Antibody Fv variants against the Myb-like domain of the RNA polymerase I termination factor

The target was the Myb-like domain of the Saccharomyces cerevisiae RNA polymerase I termination factor: GSKRGSKRWSKEEEELLTTVVNEMIEEAHQYQRMKALEAANKNDRYNQMYSRGPKGKRISDNPTFKDMINWTVVSERMSGTRSRIQCRYKWNKLV

The starting Fv, numbered sequentially along each chain, was: VH: QVQLVQSGAEVKKPGSSVKVSCKASGGNTNFTEIHWVRQAPGQGLEWIGRILPLLDKTNYNQKFKGRATITADKSTSTAYMELSSLRSEDTAVYYCARRSQVGEAAFGYWGQGTLVTVSS VL: QIQLTQSPSSLSASVGDRVTITCSASSSVDPIYWYQQKPGKAPKAWIYYTDGLMSGVPSRFSGSGSGTDYTLTISSLQPEDFATYYCQQHSDGLVTFGGGTKVEIK

A model of the two together, with the target as the first chain:
């Protein structure tokens, strides 16, 4: 078989990567605002403290422990055509 | 905010085709992945397929391979679903849907639905 | 392609009842998503990632499960909860919905 992601990035792949990453950054900011509002109601802090088992951590679930960009999710949103490491490396070159 | 606006209701004869459109608006990130889901009267939800417009990649429910064609026009932010060789059991409301901004893969944004009636 | 089987297909219950709906997958999935749908309207995302409540969903709703077996529970049924509920999975670009569970007034 061939190695995944050995080709140069197309313009379309770069556009999709950029769109997905910027959407995640916007989602993280909106999630932080939402959790701040919910924190005024107490119940959500209790639920966050006790509710998360081994489901895997997503940027939208844990704003106080957030990495702004979850590269595994970025790769999944690109239908797995590039690995999480390839996505991170490419983003760093583009910015 | 994100809006998905679909084309109007259609009445079709068996053996013909229908093409439903779905225009996405409300931000430049809302057209990265569009799904199509249908619901026959009194029946459950049935996923037809999806498109990633930037990569022009599609995935289809096996049931619809060969009959459904999903396309997109990035310049107008419009997705299309065409279903051919229509039968009476294809009578349904057809929805386009998009992933939520929170809760990742959940379909948080739905079009208003397009009723397609197939009758002789 | 993964199949999702919901049980029961319908149920009748009274306000205040505890209601449990199941979703069984033909092979292991994780996570599961739940939707509420009322007649004549598009579905609403209700529970994401197996156990997370979408914004505005009352705390009487909960989700649980892993592997092939998942549940949605309503701890004390309210009049506005009479609807059809669907489970959904998303894997490798493919999506499957369960057949739905209609919750009716007894």
């Amino acid at each position: 078989g061939s190695k995944r992601g050995s080709k140069r990035w197309s313009k379309e792949e770069e556009e999709l990567l950029t769109t997905v990453v910027n959407e995640m950054i916007e989602e993280a900011h909106q999630y932080q605002r939402m959790k701040a509002l919910e924190a005024a109601n107490k119940n959500d802090r209790y639920n966050q403290m006790y509710s998360r088992g081994p489901k895997g951590k997503r940027i939208s679930d844990n704003p106080t422990f957030k990495d702004m960009i979850n590269w595994t999710v970025v790769s999944e949103r690109m239908s797995g055509t590039r690995s999480r490491i390839q996505c991170r490396y490419k983003w760093n070159k583009l910015v | 905010q994100v809006q998905l606006v679909q084309s109007g209701a259609e009445v079709k004869k068996p053996g013909s085709s229908v093409k439903v459109s779905c225009k996405a608006s409300g931000g430049n990130t809302n057209f990265t992945e569009i799904h199509w889901v249908r619901q026959a009267p009194g029946q459950g939800l049935e996923w037809i397929g999806r498109i990633l417009p930037l990569l022009d990649k599609t995935n289809y429910n096996q049931k619809f391979k060969g009959r459904a064609t999903i396309t997109a026009d990035k310049s107008t932010s419009t997705a299309y679903m065409e279903l051919s060789s229509l039968r009476s059991e294809d009578t349904a409301v057809y929805y386009c849907a998009r992933r939520s901004q929170v809760g990742e893969a959940a379909f948080g944004y739905w079009g208003q639905g397009t009723l397609v009636t197939v009758s002789s | 392609q993964i199949q999702l089987t919901q049980s029961p297909s319908s149920l009748s219950a009274s306000v205040g009842d505890r209601v449990t709906i199941t979703c069984s997958a033909s092979s292991s999935v994780d996570p599961i998503y739940w939707y509420q749908q009322k007649p004549g309207k598009a579905p609403k995302a209700w529970i994401y990632y197996t156990d997370g409540l979408m914004s505005g969903v009352p705390s009487r709703f909960s989700g649980s499960g892993s592997g092939t077996d998942y549940t949605l529970t309503i701890s004390s049924l309210q009049p506005e909860d009479f609807a059809t509920y669907y489970c959904q999975q998303h894997s490798d670009g493919l999506v499957t919905f369960g057949g739905g569970t209609k919750v009716e007034i007894k």

All structures and outcomes here were inferred from computer predictions, and none was measured.

The first mutant carried heavy-chain R99T in CDR-H3. The starting design could not be placed reliably on the target, so the contacts of Arg99 were unknown. The predicted effect was neutral: the mutant fared just as poorly, and the start remained the working design.

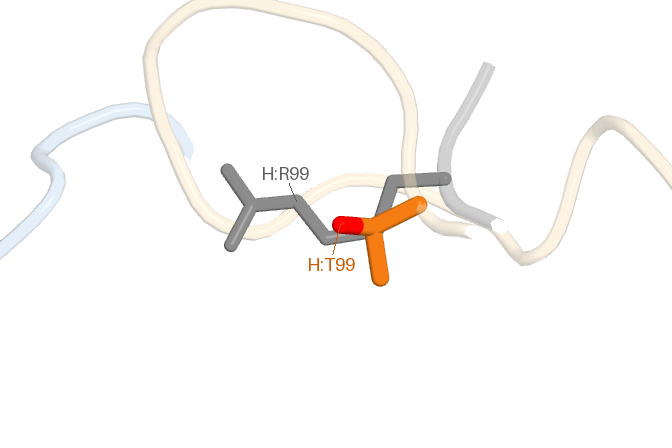
Heavy-chain R99T with the old binder overlaid on the new pose, old side chain gray and new orange; target residues, blue in close-ups, are too distant to appear. Here and below, any dashes link polar atoms that lie close in one sampled model; the text counts only contacts that most of the models share.

The next mutant combined heavy-chain N28Q in CDR-H1, heavy-chain G103H in CDR-H3 and light-chain Y49E in CDR-L2, all at positions without known contacts. Together they made no predicted difference. The Fv still lacked a dependable placement, and the changes were dropped.

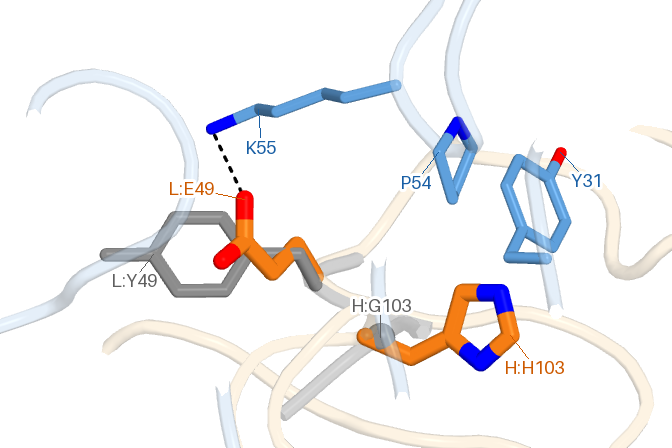
Light-chain Y49E and heavy-chain G103H with target Tyr31, Pro54 and Lys55, the old binder overlaid on the new pose.

Light-chain Y49L alone replaced the same tyrosine with an aliphatic side chain. Its predicted effect was also neutral, leaving the pose unresolved and the working design unchanged.

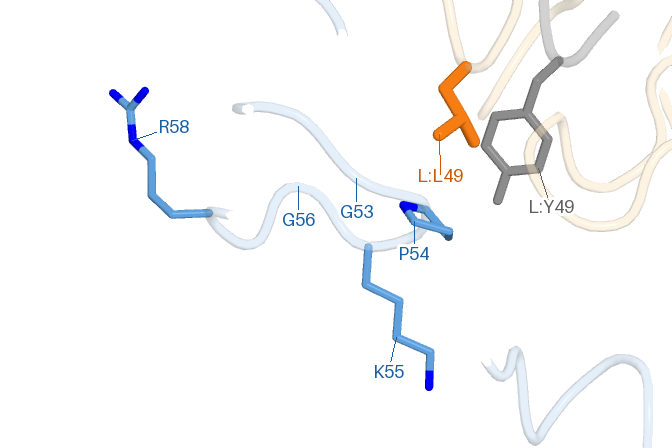
Light-chain Y49L with target Pro54, Lys55 and Arg58.

Light-chain D30Q and Y49Q put glutamine into CDR-L1 and CDR-L2, again with no established contacts to replace. The pair was predicted to be about neutral and was not kept. Uncharged polar groups here did not settle the pose.

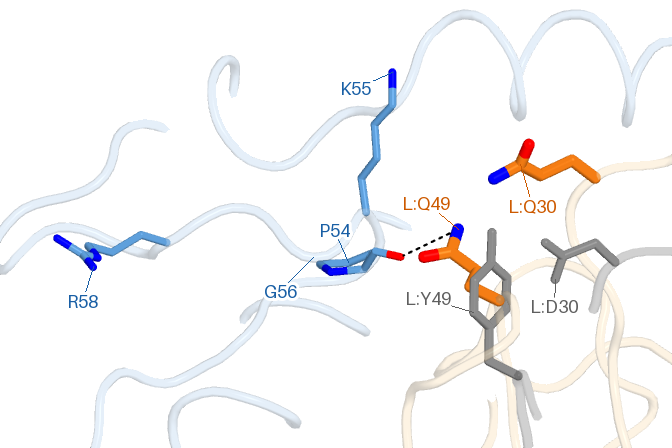
Light-chain Y49Q and D30Q with target Pro54, Lys55 and Arg58.

Heavy-chain Q101P, V102T and E104G altered three CDR-H3 residues whose partners were likewise unknown. The predicted effect was strongly positive, and this became the working design. In the pose that emerged, Pro101 lightly brushed target Glu23, Glu26 and Glu27, Thr102 grazed target Gln30, and Gly104 just reached target Glu27. Such faint contacts hardly explained the gain. Removing Glu104 probably relieved repulsion from this acidic helix, while proline and glycine may have reshaped the loop, but no change was tested separately.

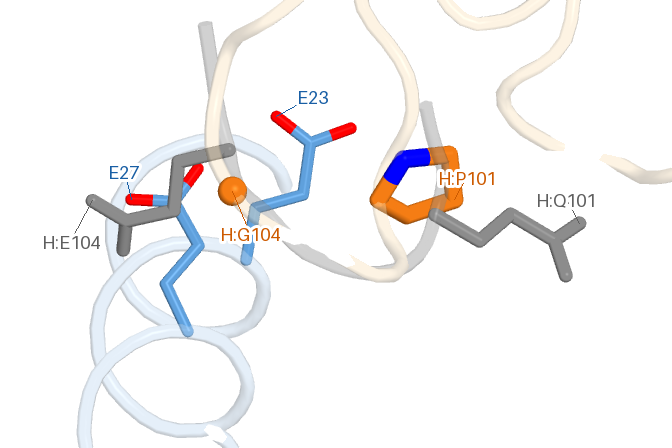
Heavy-chain Q101P and E104G with target Glu23 and Glu27, the old binder overlaid on the new pose.

Heavy-chain L55F in CDR-H2 was paired with light-chain Y49F. Leu55 had rested against target Glu13 and Leu16, and Tyr49 against target Tyr31. The mutant was predicted to be severely damaging and was discarded. No reliable pose remained, perhaps because the ring crowded position 55 or because position 49 needed its hydroxyl.

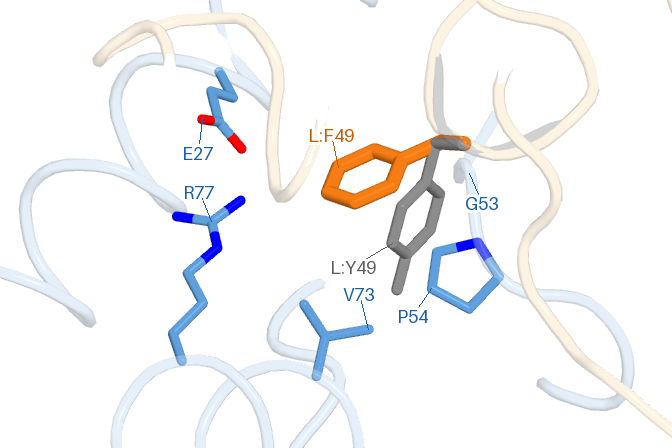
Light-chain Y49F with target Glu27, Val73 and Arg77, the old binder overlaid on the new pose.

Heavy-chain K57Y and G103R replaced a CDR-H2 lysine lying against target Thr81 and a glycine with no consistent partner. Their predicted effect was strongly negative, and neither was kept. The placement became uncertain again, possibly because arginine did not fit a turn shaped around glycine, although the tyrosine could not be excluded.

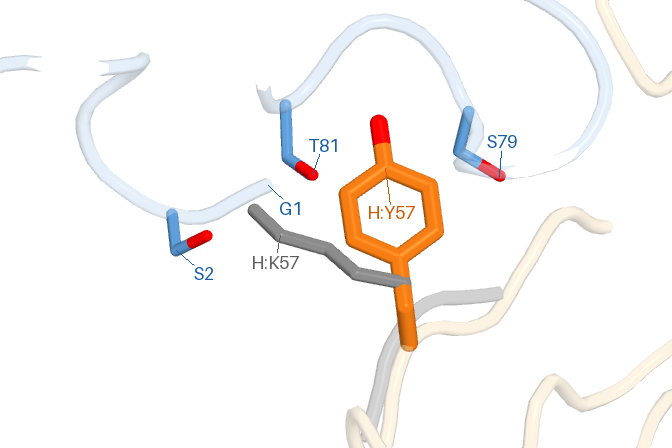
Heavy-chain K57Y with target Gly1, Ser2, Ser79 and Thr81.

Light-chain P31Y changed a CDR-L1 proline that made no lasting contact. It was predicted to be slightly damaging, so the working design retained proline. The tyrosine lay against target Pro54, light-chain Ser28 and Asp30 reached target Lys55, and heavy-chain Thr102 closed on target Gln30. These added contacts did not account for the decline.

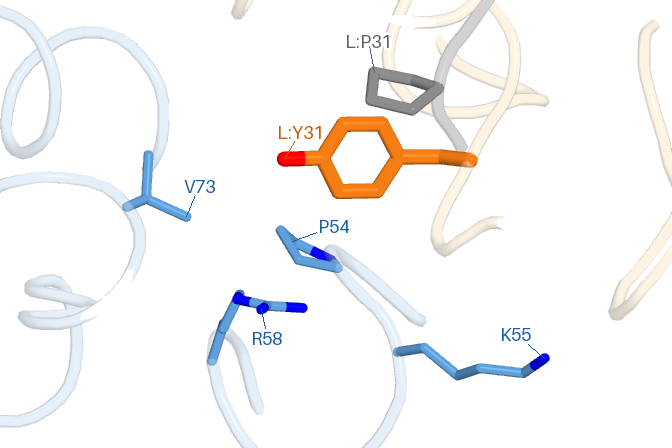
Light-chain P31Y with target Pro54, Lys55, Arg58 and Val73.

Heavy-chain T32Y in CDR-H1 came with heavy-chain A105L in CDR-H3. Thr32 had sat against target Leu16 and Thr19, while Ala105 scarcely reached target Arg77. This mutant was predicted to be highly advantageous and became the working design. Tyr32 lay against target Glu23 and hydrogen-bonded to it, and Leu105 met target Glu76. Heavy-chain Phe31 settled onto target Glu15, Leu16 and Thr19, while the CDR-H2 leucines gave up contacts with target Glu15, Leu16 and Met78. The larger side chains plausibly filled space against two helices, though their separate contributions were unknown.

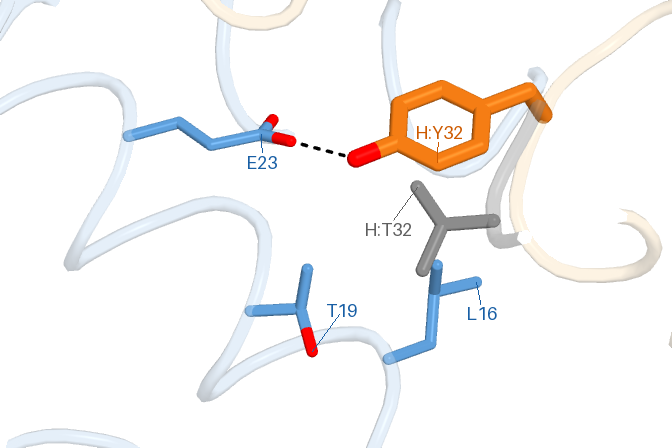
Heavy-chain T32Y with target Leu16, Thr19 and Glu23.

The following mutant carried heavy-chain Y32N and E33N with light-chain G52W. Tyr32 had hydrogen-bonded to target Glu23 and Glu33 to target Ser79, while Gly52 in CDR-L2 skimmed target Tyr31 and Met34. The predicted effect was sharply negative, and the set was rejected. With no trustworthy pose, either lost CDR-H1 contacts or crowding by tryptophan could have been responsible.

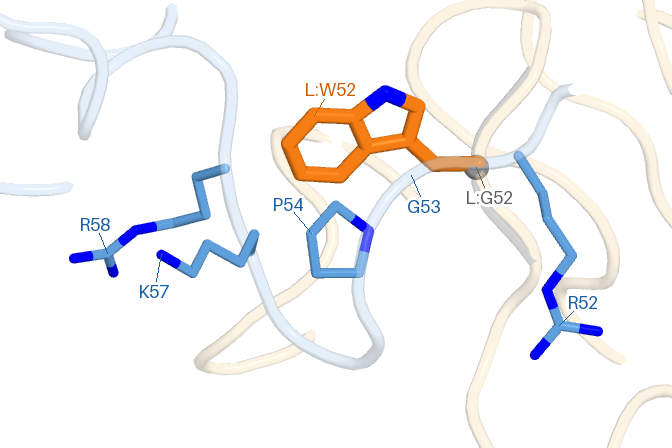
Light-chain G52W with target Arg52, Pro54, Lys57 and Arg58, the old binder overlaid on the new pose.

Heavy-chain E33P and T102Y replaced two hydrogen-bonding residues. Glu33 had bonded to target Ser79, and Thr102 to target Gln30 while also touching Glu26 and Glu27. The pair was predicted to be tolerated, with no gain, and was not adopted. Pro33 only grazed target Arg77 and Ser79, whereas Tyr102 spread along the helix from target Glu23 to Gln30. Heavy-chain Arg50 gained hydrogen bonds to target Ser79, which may have compensated for Glu33.

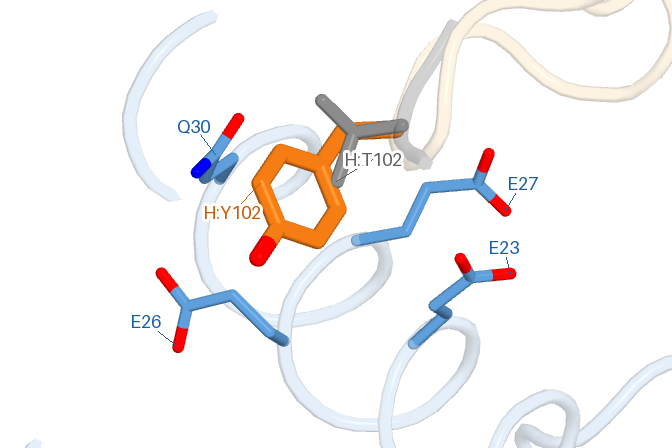
Heavy-chain T102Y with target Glu23, Glu26, Glu27 and Gln30.

Heavy-chain Y32R and G104L were combined with light-chain Y49F. Tyr32 had held target Glu23, and the Gly104 backbone had hydrogen-bonded to target Glu27 and Arg77. Tyr49 had also bonded to Glu27 and touched target Tyr31. Predicted to be very damaging, the mutant was set aside. It had no reliable pose. Leucine may have prevented the loop's close approach, and phenylalanine lacked the bonding hydroxyl. Both Y49F mutants had lost the pose, but neither isolated that change.

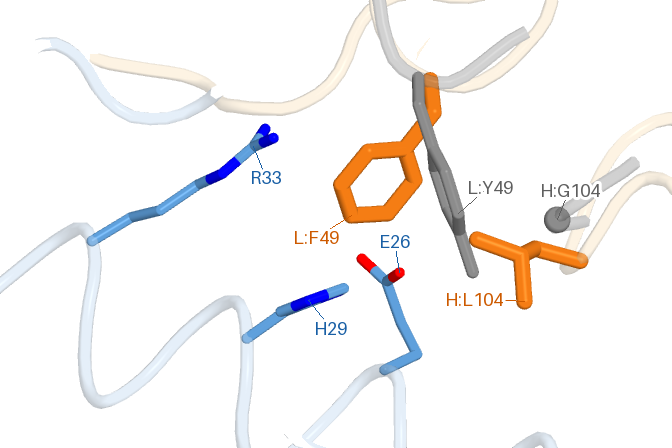
Light-chain Y49F and heavy-chain G104L with target Glu26, His29 and Arg33, the old binder overlaid on the new pose.

Heavy-chain F31L was tried with the light-chain framework change Y48F. Phe31 had covered target Glu15, Leu16 and Thr19, and Tyr48 had leaned on target Tyr31. The predicted effect was probably negative, and the working design stood. Both replacements kept those partners, although light-chain Tyr49 lost target Tyr31, and the heavy chain gained contacts with target Val73 and Glu76. The contacts gave no clear explanation; leucine may simply have covered the patch less fully.

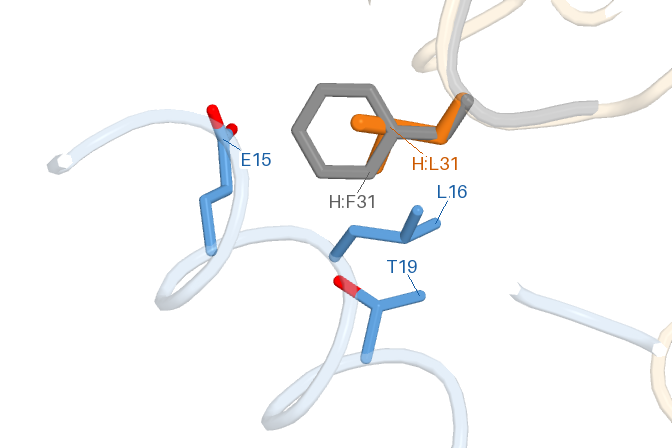
Heavy-chain F31L with target Glu15, Leu16 and Thr19.

Light-chain P31Y then returned, now in the design containing heavy-chain Tyr32 and Leu105, where Pro31 still had no regular partner. This time it was predicted to be advantageous and entered the working design. The tyrosine hydrogen-bonded to target Asn70, while light-chain Tyr49 lost its contact with target Tyr31. The intervening heavy-chain changes may have shifted the Fv enough to present this tyrosine to target Asn70 instead of Pro54.

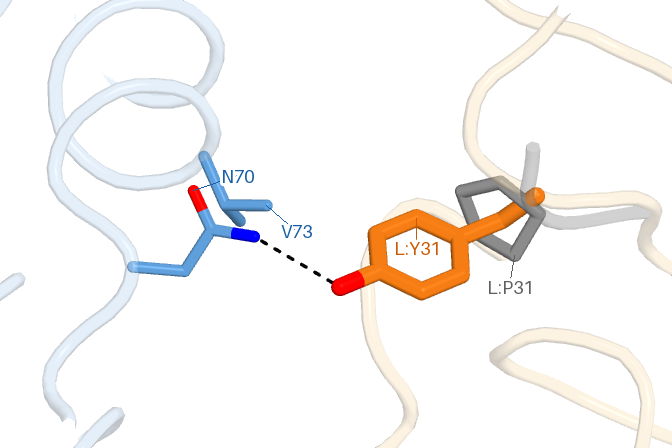
Light-chain P31Y with target Asn70 and Val73.

Heavy-chain T102Y was next tested alone, replacing the threonine that touched target Glu26 and Glu27 and hydrogen-bonded to Gln30. It was predicted to be tolerated without benefit, so threonine stayed. The ring extended to target Glu23 but lost the hydrogen bond. Light-chain Tyr31 reached target Phe65, and light-chain Asp51 formed a salt bridge with target Lys66. Broader contact apparently balanced the missing bond.

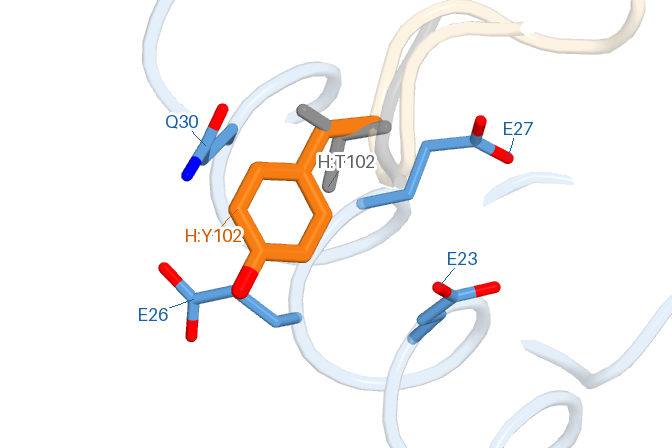
Heavy-chain T102Y with target Glu23, Glu26, Glu27 and Gln30.

Another mutant joined heavy-chain R50H in CDR-H2 to light-chain Y48W and Y49N. Arg50 had hydrogen-bonded to target Ser79, Tyr48 had touched target Tyr31, and Tyr49 had bonded to target Glu27. The predicted effect was mildly negative, and the changes were dropped. Trp48 contacted target Glu27 and Tyr31, but His50 hardly reached Ser79 and Asn49 had no stable partner. Light-chain hydrogen bonds to target Asn70 and Lys35 also disappeared. Extra packing seemingly fell short of replacing the polar contacts.

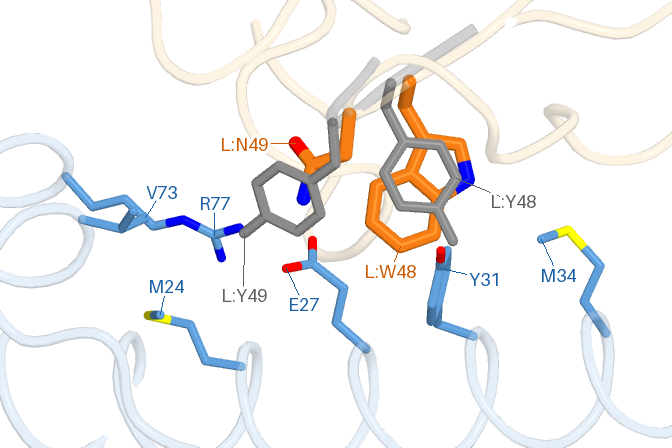
Light-chain Y48W and Y49N with target Met24, Glu27, Tyr31 and Met34.

Heavy-chain E33P reappeared with light-chain D92N in CDR-L3. Glu33 had bonded to target Ser79, and Asp92 had made no persistent contact. The mutant was predicted to be slightly damaging and was not retained. Light-chain Asn92 and Gly93 gained backbone hydrogen bonds with target Glu76, but Pro33 only brushed target Arg77 and Ser79. Heavy-chain Arg50 already bonded to Ser79 in this working design, so it perhaps offered no fresh compensation this time.

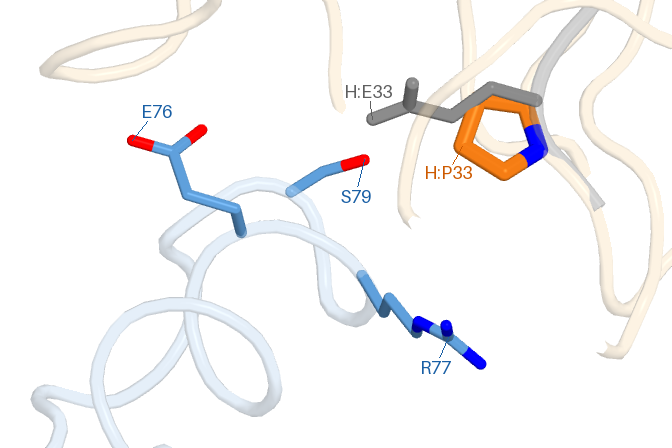
Heavy-chain E33P with target Glu76, Arg77 and Ser79.

Heavy-chain K57Y and R99Q were combined with light-chain Y31H. Lys57 had lain against target Ser79 and Thr81, Arg99 had formed a salt bridge with target Glu23 beside the like-charged target Arg77, and light-chain Tyr31 had bonded to target Asn70. The set was predicted to be tolerated, and the working design was unchanged. Tyr57 kept both partners, while Gln99 and His31 only grazed target Arg77 and Asn70, respectively. Reduced repulsion and a new backbone hydrogen bond from heavy-chain Ser100 to target Arg77 may have offset the losses. Tolerance of K57Y here hinted that G103R had caused the earlier damage, though the backgrounds differed.

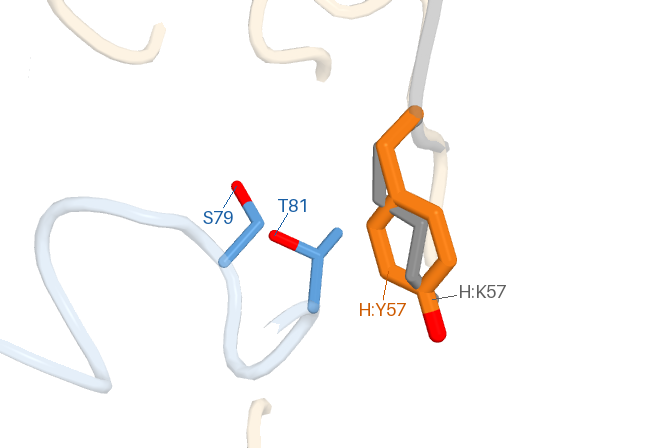
Heavy-chain K57Y with target Ser79 and Thr81.

The best design overall, predicted to be far better than the start, carried heavy-chain T32Y, Q101P, V102T, E104G and A105L with light-chain P31Y: VH: QVQLVQSGAEVKKPGSSVKVSCKASGGNTNFYEIHWVRQAPGQGLEWIGRILPLLDKTNYNQKFKGRATITADKSTSTAYMELSSLRSEDTAVYYCARRSPTGGLAFGYWGQGTLVTVSS VL: QIQLTQSPSSLSASVGDRVTITCSASSSVDYIYWYQQKPGKAPKAWIYYTDGLMSGVPSRFSGSGSGTDYTLTISSLQPEDFATYYCQQHSDGLVTFGGGTKVEIK

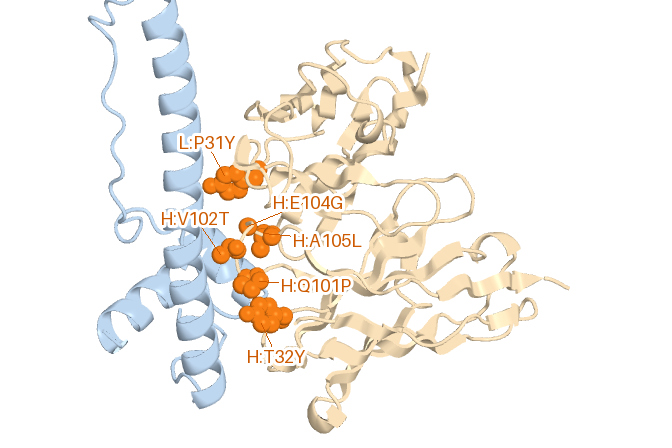
The whole final complex, with the target pale blue, the binder pale orange and side chains that differ from the start as orange spheres.

The predictions favored a binder that fitted CDR-H3 closely against the target's acidic helix, from Glu23 to Gln30, and against target Glu76 and Arg77. That meant heavy-chain proline at 101, glycines at 103 and 104 for backbone hydrogen bonds, and leucine at 105, with threonine or tyrosine acceptable at 102. They also favored aromatic residues on either side: heavy-chain Phe31 over target Leu16, and hydrogen-bonding tyrosines at heavy-chain 32 for target Glu23, light-chain 49 for target Glu27 and, once the heavy-chain changes were present, light-chain 31 for target Asn70. Polar heavy-chain Glu33 and Arg50 held target Ser79, and light-chain Asp51 paired with target Lys35.

The predictions argued against an acidic residue at heavy-chain 104, bulky replacements for the CDR-H3 glycines, and removal of the tyrosines facing target Glu23 and Glu27. Most of these preferences rested on grouped changes, and extra contacts alone did not reliably improve predicted binding.